# Mutating a nanobody against a Clan AA aspartic protease

The target was a Clan AA aspartic protease from the Bacteroidota/Chlorobiota group.

Target sequence: MGLIGRVTADREARIPLRVRLGEGTERDVDAVIDTGFNGVLGLPTRLIEELGFARVGRERMLLANGEFHFARIYRAIVDLEDRACSVRAVEAGEPLAGMGLLWEHELCIQCIDGGQVDLERLS

Starting nanobody (numbered sequentially, not by an antibody scheme): QVQLQESGGGLVQAGGSLRLSCAASGSISSMRALTWYRQAPGKQREWVATMLLYGITDYASSVEGRFTLSRDNAKNTVYLQMNSLKPEDTAVYYCNLIRKRQKYWGQGTQVTVSS

In silico complex, binder last:
């Protein structure tokens, strides 16, 4: 997967992702890269409800502050360049790209306003 | 290899408009990013605006609301429409194109805004 994003004025690294339920309606999201999140994808509740993503379970997650959080798990499809990947998404306050999505990629972030974020598949 | 040709610079009075072009020698339909930078004499190069996949655009706070990115895939060109120009916008403007794993730079085009 070869994606390019940028660092925002709020000092967040973001990348564009295309998400969908199946062959139907898709949404483009501007996901925050979160290396402290070991899952794949976070999606906002509003988007989950709007598109009707299927709940497939729940999972207890240990947050960076040491607290546990129960998260609803949904099935989503992420278009990565020209491939569609079926992934698990957690309910989140904003779109998140976790280590599960970044797996087997090199991530380079220029940590400056408008800095480039470069996500390049290894090998 | 992709070559970039910037154009559209010039001298303009404050409050005026210019449209910069960044024309590529190959298709831009597969581009991952196109970014405009600018550099005024004696200053460091400054990020201006970025066009990403899926219609995502972002602008430096100093130009937001005044500058607009657009593209014409048939002409393999990305435009930077600059409105309400100020003397502080005076700089050489550079475009940078990322296509697959390659980065390409233009030579720059001078924009001069007189008061």
């Amino acid at each position: 997967m070869g994606l390019i994003g940028r660092v925002t004025a709020d000092r967040e690294a973001r990348i564009p992702l295309r998400v969908r339920l199946g062959e139907g309606t898709e949404r483009d999201v501007d996901a925050v890269i979160d290396t402290g999140f070991n899952g794949v994808l976070g999606l906002p509740t509003r988007l989950i409800e709007e598109l009707g993503f299927a709940r497939v379970g729940r999972e207890r997650m240990l947050l960076a502050n040491g607290e546990f959080h129960f998260a609803r798990i949904y099935r989503a499809i992420v278009d990565l360049e020209d491939r569609a990947c079926s992934v698990r998404a957690v309910e989140a306050g904003e779109p998140l790209a976790g280590m599960g999505l970044l797996w087997e990629h090199e991530l380079c972030i220029q940590c400056i306003d408008g800095g480039q974020v470069d996500l390049e598949r290894l090998s | 290899q992709v070559q970039l040709q910037e154009s559209g610079g010039g001298l303009v009075q404050a409050g005026g408009s210019l449209r910069l072009s960044c024309a590529a020698s190959g298709s831009i339909s597969s581009m991952r990013a196109l970014t405009w930078y600018r550099q005024a004499p004696g200053k460091q190069r400054e990020w201006v605006a970025t066009m990403l996949l899926y219609g995502i655009t972002d602008y430096a706070s100093s130009v937001e609301g005044r500058f607009t990115l657009s593209r014409d895939n048939a002409k393999n060109t990305v435009y930077l429409q600059m409105n309400s120009l100020k003397p502080e916008d005076t700089a050489v403007y550079y475009c940078n194109l990322i296509r697959k794993r390659q980065k390409y730079w233009g030579q720059g085009t001078q924009v001069t805004v007189s008061s």

All structures here were computed, not measured, so every effect on binding is a prediction.

## 1. K103N

The prediction for K103N was that binding went down relative to the parent, the best design so far, which here was the starting nanobody. In CDR3, K103 had made a hydrogen bond to target Q116. Asparagine can also form hydrogen bonds, but it is shorter and uncharged, so it may have fallen short of that partner. The variant could not be placed reliably on the target, and it was dropped.

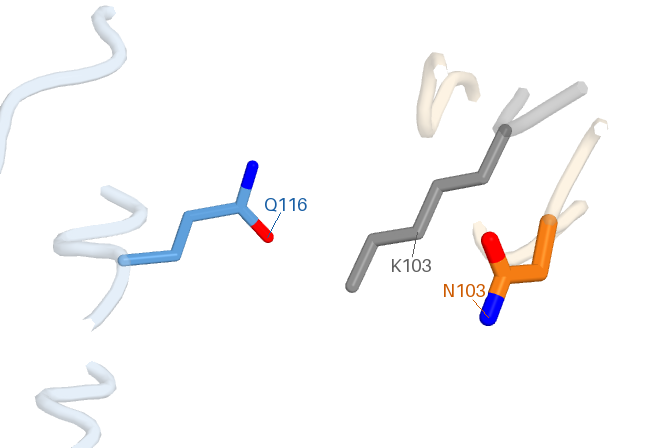
K103N laid onto the parent's pose near target Q116, with the old side chain in gray, the new one in orange and target residues in blue. Dashes in these pictures mark polar contacts in a single prediction; some don't hold up in repeat predictions, and the text doesn't count them.

## 2. D58W + K103T

When D58W + K103T was assessed, it was predicted to bind less strongly than the parent. D58 in CDR2 had lain against target R6 and formed a salt bridge with it. Tryptophan replaced that negative charge with a bulky ring, while threonine shortened the side chain that had reached target Q116. No dependable binding geometry emerged, and either mutation could have been responsible.

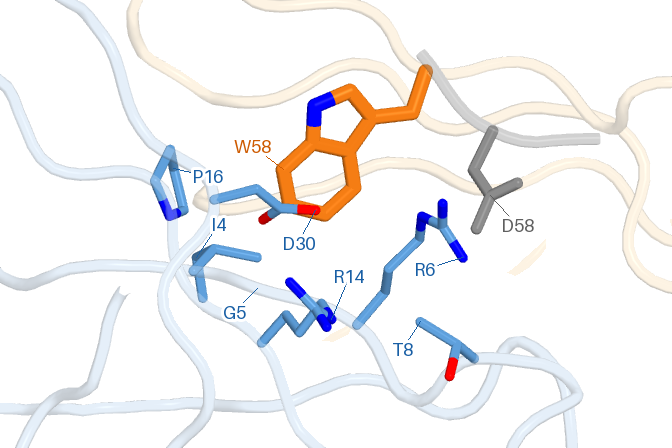
D58W among target residues including R6, R14 and D30.

## 3. R32H + Y54R

The R32H + Y54R variant showed poorer predicted binding. R32 in CDR1 had hydrogen-bonded to the backbone of target G2, touched I4 and formed a salt bridge with E81. Y54 in CDR2 had covered target P16, L17, R18 and D28. Histidine lacks arginine's reach and most of its charge, and an arginine at 54 might be repelled by target R18. Both explanations remained tentative, since the variant's placement was uncertain.

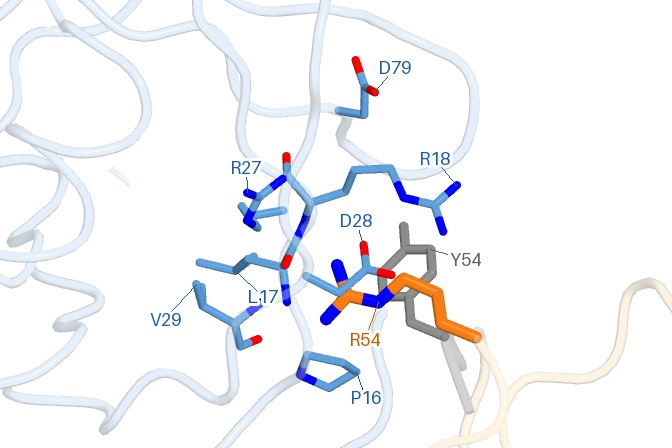
Y54R laid onto the parent's pose near target P16, L17, R18 and D28.

## 4. R32E + I56L

With R32E + I56L, predicted binding came out weaker than for the parent. Glutamate reversed the charge of a side chain that had paired with target E81, which could have turned attraction into repulsion. I56 in CDR2 had rested against target P16 and D30, and leucine kept its hydrophobicity but moved the branch point. The charge reversal was the more drastic change, but the model yielded no trustworthy complex, and the two effects could not be separated.

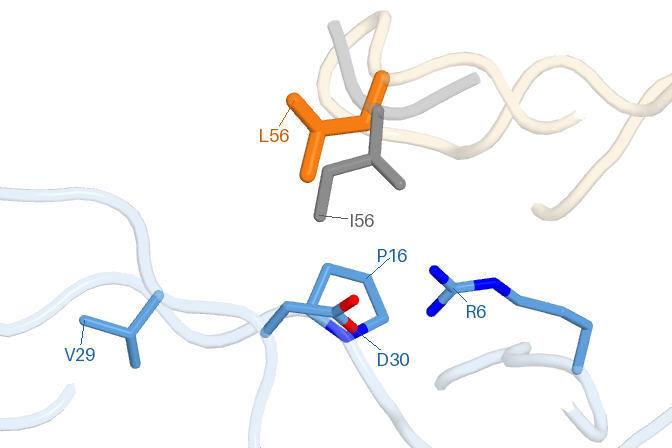
I56L laid onto the parent's pose near target P16, V29 and D30.

## 5. D58N + I98K

The computed verdict on D58N + I98K was reduced binding. Asparagine kept the size of D58 but lacked the charge for a salt bridge with target R6. I98 in CDR3 had contacted target I4 and Q116, so lysine brought a charge into a partly hydrophobic spot. Either change could have been costly, and the variant's position on the target was left unresolved.

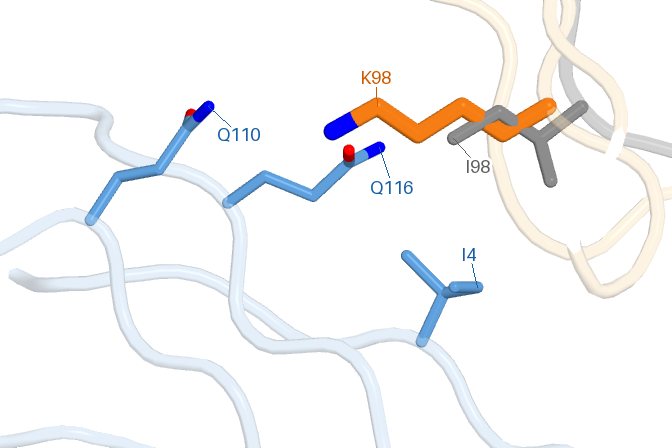
I98K laid onto the parent's pose near target I4, Q110 and Q116.

## 6. L53F

For L53F, the prediction was that binding went down. L53 in CDR2 had leaned on target P16. Aromatic rings often sit well against proline, yet this variant had no reliable docked structure. Because the mutation came alone, the loss belonged to position 53, perhaps because a larger, rigid ring fitted the available space less well than leucine.

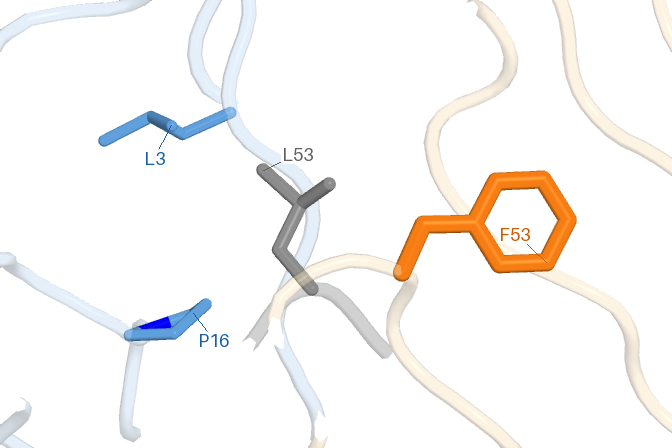
L53F laid onto the parent's pose near target L3 and P16.

## 7. Y54A + R101K

The Y54A + R101K variant was expected to bind the target less strongly than the parent. Alanine removed the ring that had spanned target P16, L17, R18 and D28. R101 in CDR3 had formed a salt bridge with target E120, and lysine retained the charge needed for that. The lost ring therefore seemed the likelier cause, although the model settled on no clear arrangement that could support this.

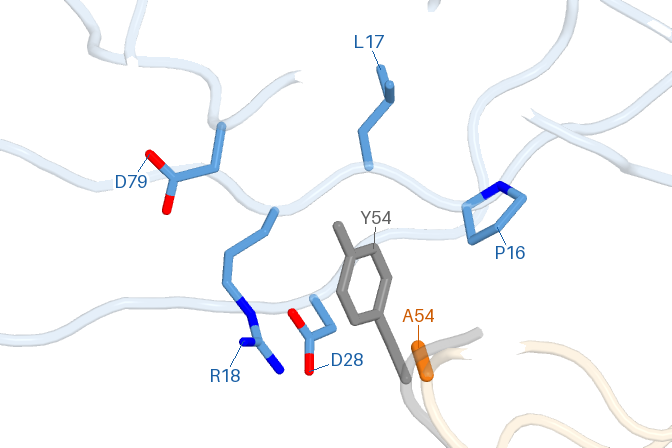
Y54A laid onto the parent's pose near target P16, L17, R18 and D28.

## 8. Y54F + D58W

The Y54F + D58W variant showed poorer binding in the prediction, and its contacts could not be read with confidence. Phenylalanine kept the ring that had lain over target P16 and its neighbors, losing only the hydroxyl. Tryptophan again removed the acidic partner of target R6. Both variants carrying W58 had now fared worse, which cast suspicion on it, but each also carried a second mutation.

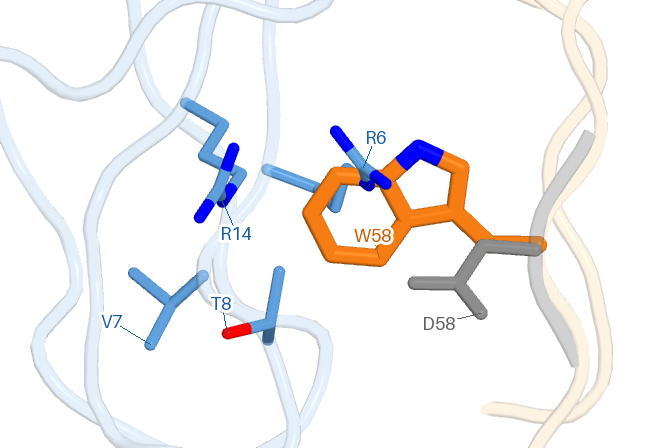
D58W laid onto the parent's pose near target R6, T8 and R14.

## 9. Y54R + I56V

With Y54R + I56V, modeled binding came out weaker than for the parent. Both CDR2 side chains had touched target P16. Arginine replaced an aromatic face with a flexible, charged chain, and valine trimmed a carbon from the residue that also met target D30. Together they may have left the proline less well covered, though no credible bound structure was obtained.

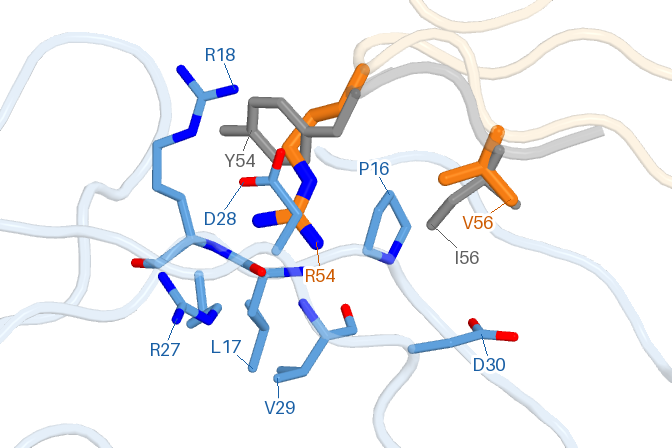
Y54R + I56V laid onto the parent's pose near target P16, R18, D28 and D30.

## 10. D58N + R99K

The predicted verdict on D58N + R99K was reduced binding. R99 in CDR3 had made no consistent contact with the target, and lysine preserved its charge. That pointed toward D58N, which gave up the salt bridge to target R6, apparently without adding anything in return. The variant docked too uncertainly to confirm this, and an indirect effect on CDR3 remained possible. The starting nanobody was still the parent.

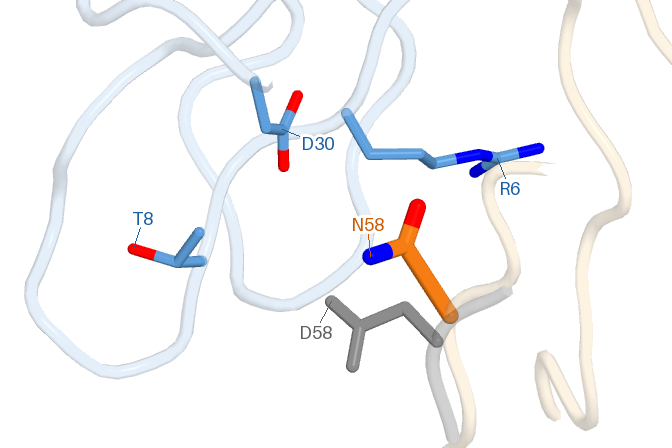
D58N near target R6, T8 and D30.

## 11. T50S + D58H

For T50S + D58H, the prediction was that binding went up by a large margin. T50 in CDR2 had had no stable partner on the target, whereas S50 hydrogen-bonded to target R6. H58 gave up the salt bridge but still lay against R6, and it added a hydrogen bond to target D30. The binder's framework residue W47 also came to rest against R6, losing its contact with target D113.

A negative charge at 58 was therefore not essential. Histidine offers both a flat ring and hydrogen-bonding nitrogens, which plausibly suited neighboring arginine and aspartate side chains, while removing the methyl at 50 may have let the hydroxyl turn toward R6. Neither mutation could take the credit alone. Both were carried forward in the new parent.

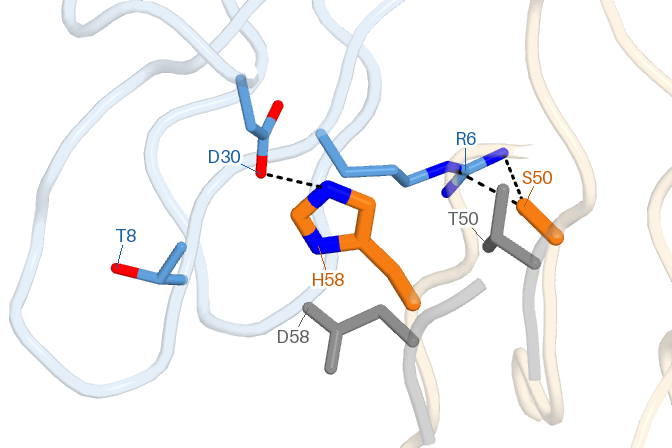
T50S + D58H near target R6, T8 and D30.

## 12. R101K + K103E

The R101K + K103E variant was predicted to bind more strongly than the parent. K101 kept the salt bridge to target E120, though without the additional packing that arginine had provided. K103 only grazed target Q116 in this parent, so it probably had less to lose than in the starting nanobody, and E103 found no lasting partner. These contacts did not explain the gain. The variant became the parent, with both mutations retained.

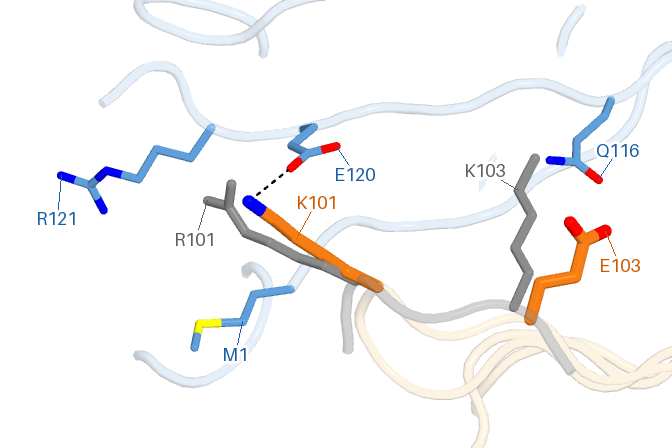
R101K + K103E near target M1, Q116 and E120.

## 13. H58N + K101R

The H58N + K101R variant showed far poorer predicted binding. Yet N58, like histidine, touched target R6 and hydrogen-bonded to D30, and R101, like lysine, formed a salt bridge with target E120. The contacts thus offered no explanation. One inference, consistent with the earlier N58 variants, was that a small amide matched neither aspartate's charge nor histidine's ring surface. However, K101R also undid part of the preceding gain's mutation pair and may have shared the blame. The parent was kept.

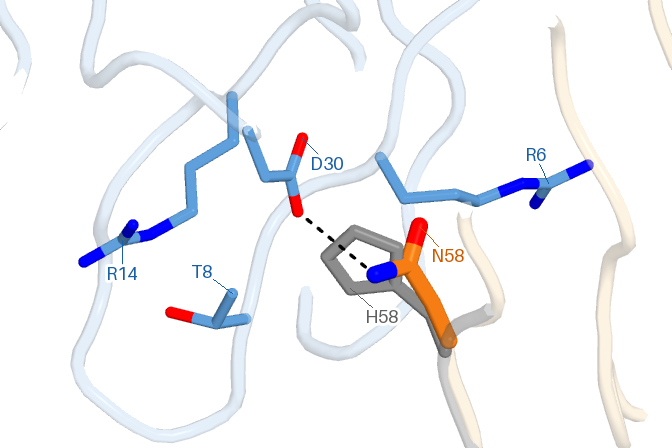
H58N near target R6, T8, R14 and D30.

## 14. K100H

With K100H, predicted binding came out about equal to the parent's. K100 in CDR3 had only brushed target M1. Histidine made no persistent contact, while the binder's neighboring K101 picked up a contact with M1. Position 100 appeared to be peripheral, and the mutation was not adopted.

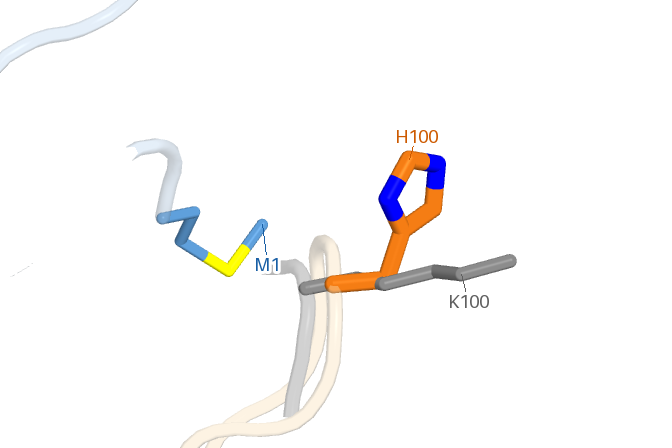
K100H near target M1.

## 15. L52W + K100F

The computed verdict on L52W + K100F was greatly reduced binding. L52 in CDR2 had nestled against target I4, G5 and P16, whereas K100 had scarcely reached target M1. Tryptophan may have been too large for a site where leucine already approached the target's strand closely. The tolerance of histidine at 100 favored this reading, but phenylalanine was not tested alone and the variant could not be positioned reliably.

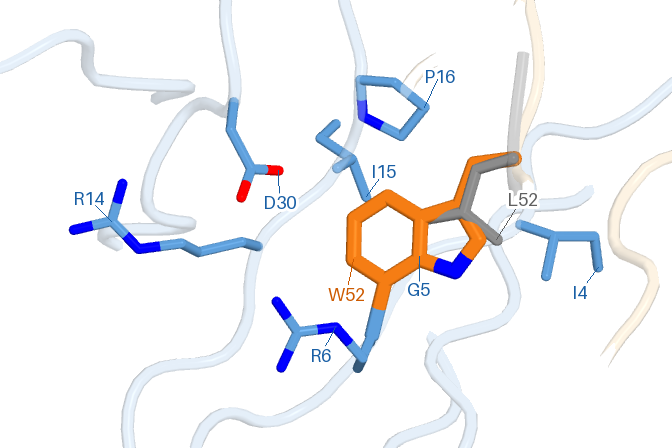
L52W among target residues including I4, G5 and P16.

## 16. A33G + T57A

For A33G + T57A, the prediction was that binding went down sharply. A33 in CDR1 had touched target I4, and glycine both removed its methyl group and made the backbone more flexible. T57 had had no regular target contact, though it might have helped hold CDR2 in shape. With no convincing model of the complex, lost packing could not be distinguished from a loosened loop.

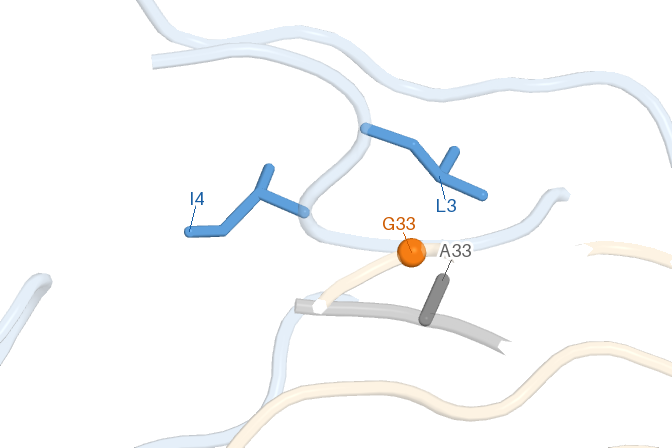
A33G near target L3 and I4.

## 17. T35W

The T35W variant was predicted to bind far less strongly than the parent. T35 in CDR1 had hydrogen-bonded to target R6. Tryptophan instead touched target I4, G5, R6 and Q116 and hydrogen-bonded to the backbone of G114, but the whole nanobody shifted.

In the new position, binder I98 met target Q116, and binder R99 touched target I4 and formed a salt bridge with D118. Meanwhile, binder R32 lost its hold on target G2 and I4, and framework Y37 lost its hydrogen bond to target R6. The large ring seemed to have pushed the binder out of a better arrangement, and the new contacts did not compensate. The parent was kept.

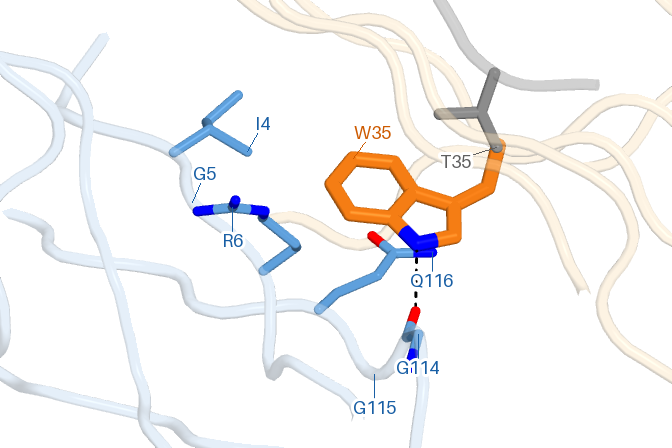
T35W among target residues including I4, R6, G114 and Q116.

## 18. L52T + Y54L

The L52T + Y54L variant showed much poorer predicted binding, with no well-defined placement on the target. Threonine put a smaller, polar side chain where leucine had met target I4, G5 and P16. Leucine at 54 lacked the broad ring that had extended from target P16 to D28. Both changes plausibly thinned the packing around the proline, but their separate costs were unknown.

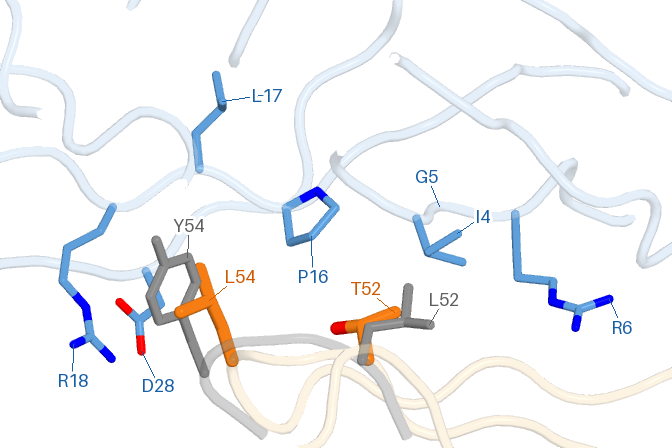
L52T + Y54L among target residues including I4, P16, R18 and D28.

## 19. R32K

With R32K, predicted binding came out stronger than for the parent. In this parent, R32 had hydrogen-bonded to the backbone of target G2 and touched I4. Lysine gave up the I4 contact but lay against G2 and hydrogen-bonded to the backbones of both M1 and G2. Elsewhere, binder L53 gained a contact with target L3, and binder E103 with target M1.

This mutation came alone, so the gain was its own. A compact positive group on a long, flexible chain probably suited the backbone carbonyls at the target's N-terminus, a reading also consistent with the poorer variants carrying histidine or glutamate here. R32K was carried forward.

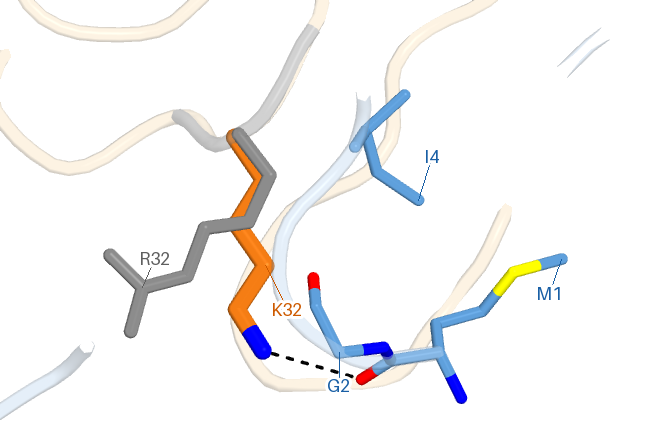
R32K near target M1, G2 and I4.

## The resulting design and what the target favored

The best design overall carried R32K + T50S + D58H + R101K + K103E. It was predicted to bind far better than the starting nanobody, and its interface was modeled with confidence.

Final sequence: QVQLQESGGGLVQAGGSLRLSCAASGSISSMKALTWYRQAPGKQREWVASMLLYGITHYASSVEGRFTLSRDNAKNTVYLQMNSLKPEDTAVYYCNLIRKKQEYWGQGTQVTVSS

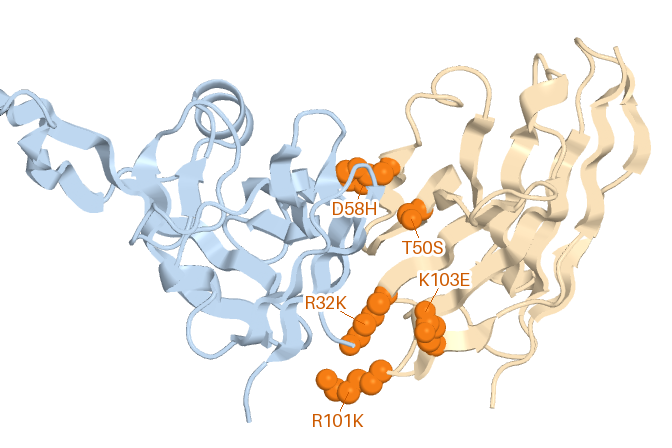
The whole final complex, with the target in pale blue, the binder in pale orange and the side chains that differ from the start as orange spheres.

The predictions favored surrounding target R6 with hydroxyl groups and rings. Binder T35, Y37 and S50 hydrogen-bonded to it, while W47 and H58 lay against it. H58 also touched target R14 and hydrogen-bonded to D30.

Over target I4, G5 and P16, they favored closely fitted hydrophobic side chains. Binder A33 and I98 met I4, L52 spanned all three residues, L53 and I56 met P16, and the ring of Y54 extended from P16 to R18 and D28. Every variant that altered one of these binder positions fared worse, although only L53F was tested alone.

At the edges, the predictions favored lysine at binder position 32, facing the target's N-terminal backbone, and a positive charge at 101, facing target E120. Position 100 tolerated histidine, and the effect of changing 103 seemed to depend on the parent and the replacement.

The clearest thing to avoid was extra bulk at binder positions 35 and 53. With less certainty, because the mutations came in pairs, the predictions also disfavored tryptophan or threonine at 52, tryptophan or asparagine at 58, histidine or glutamate at 32, glycine at 33, lysine at 98 and loss of the tyrosine at 54.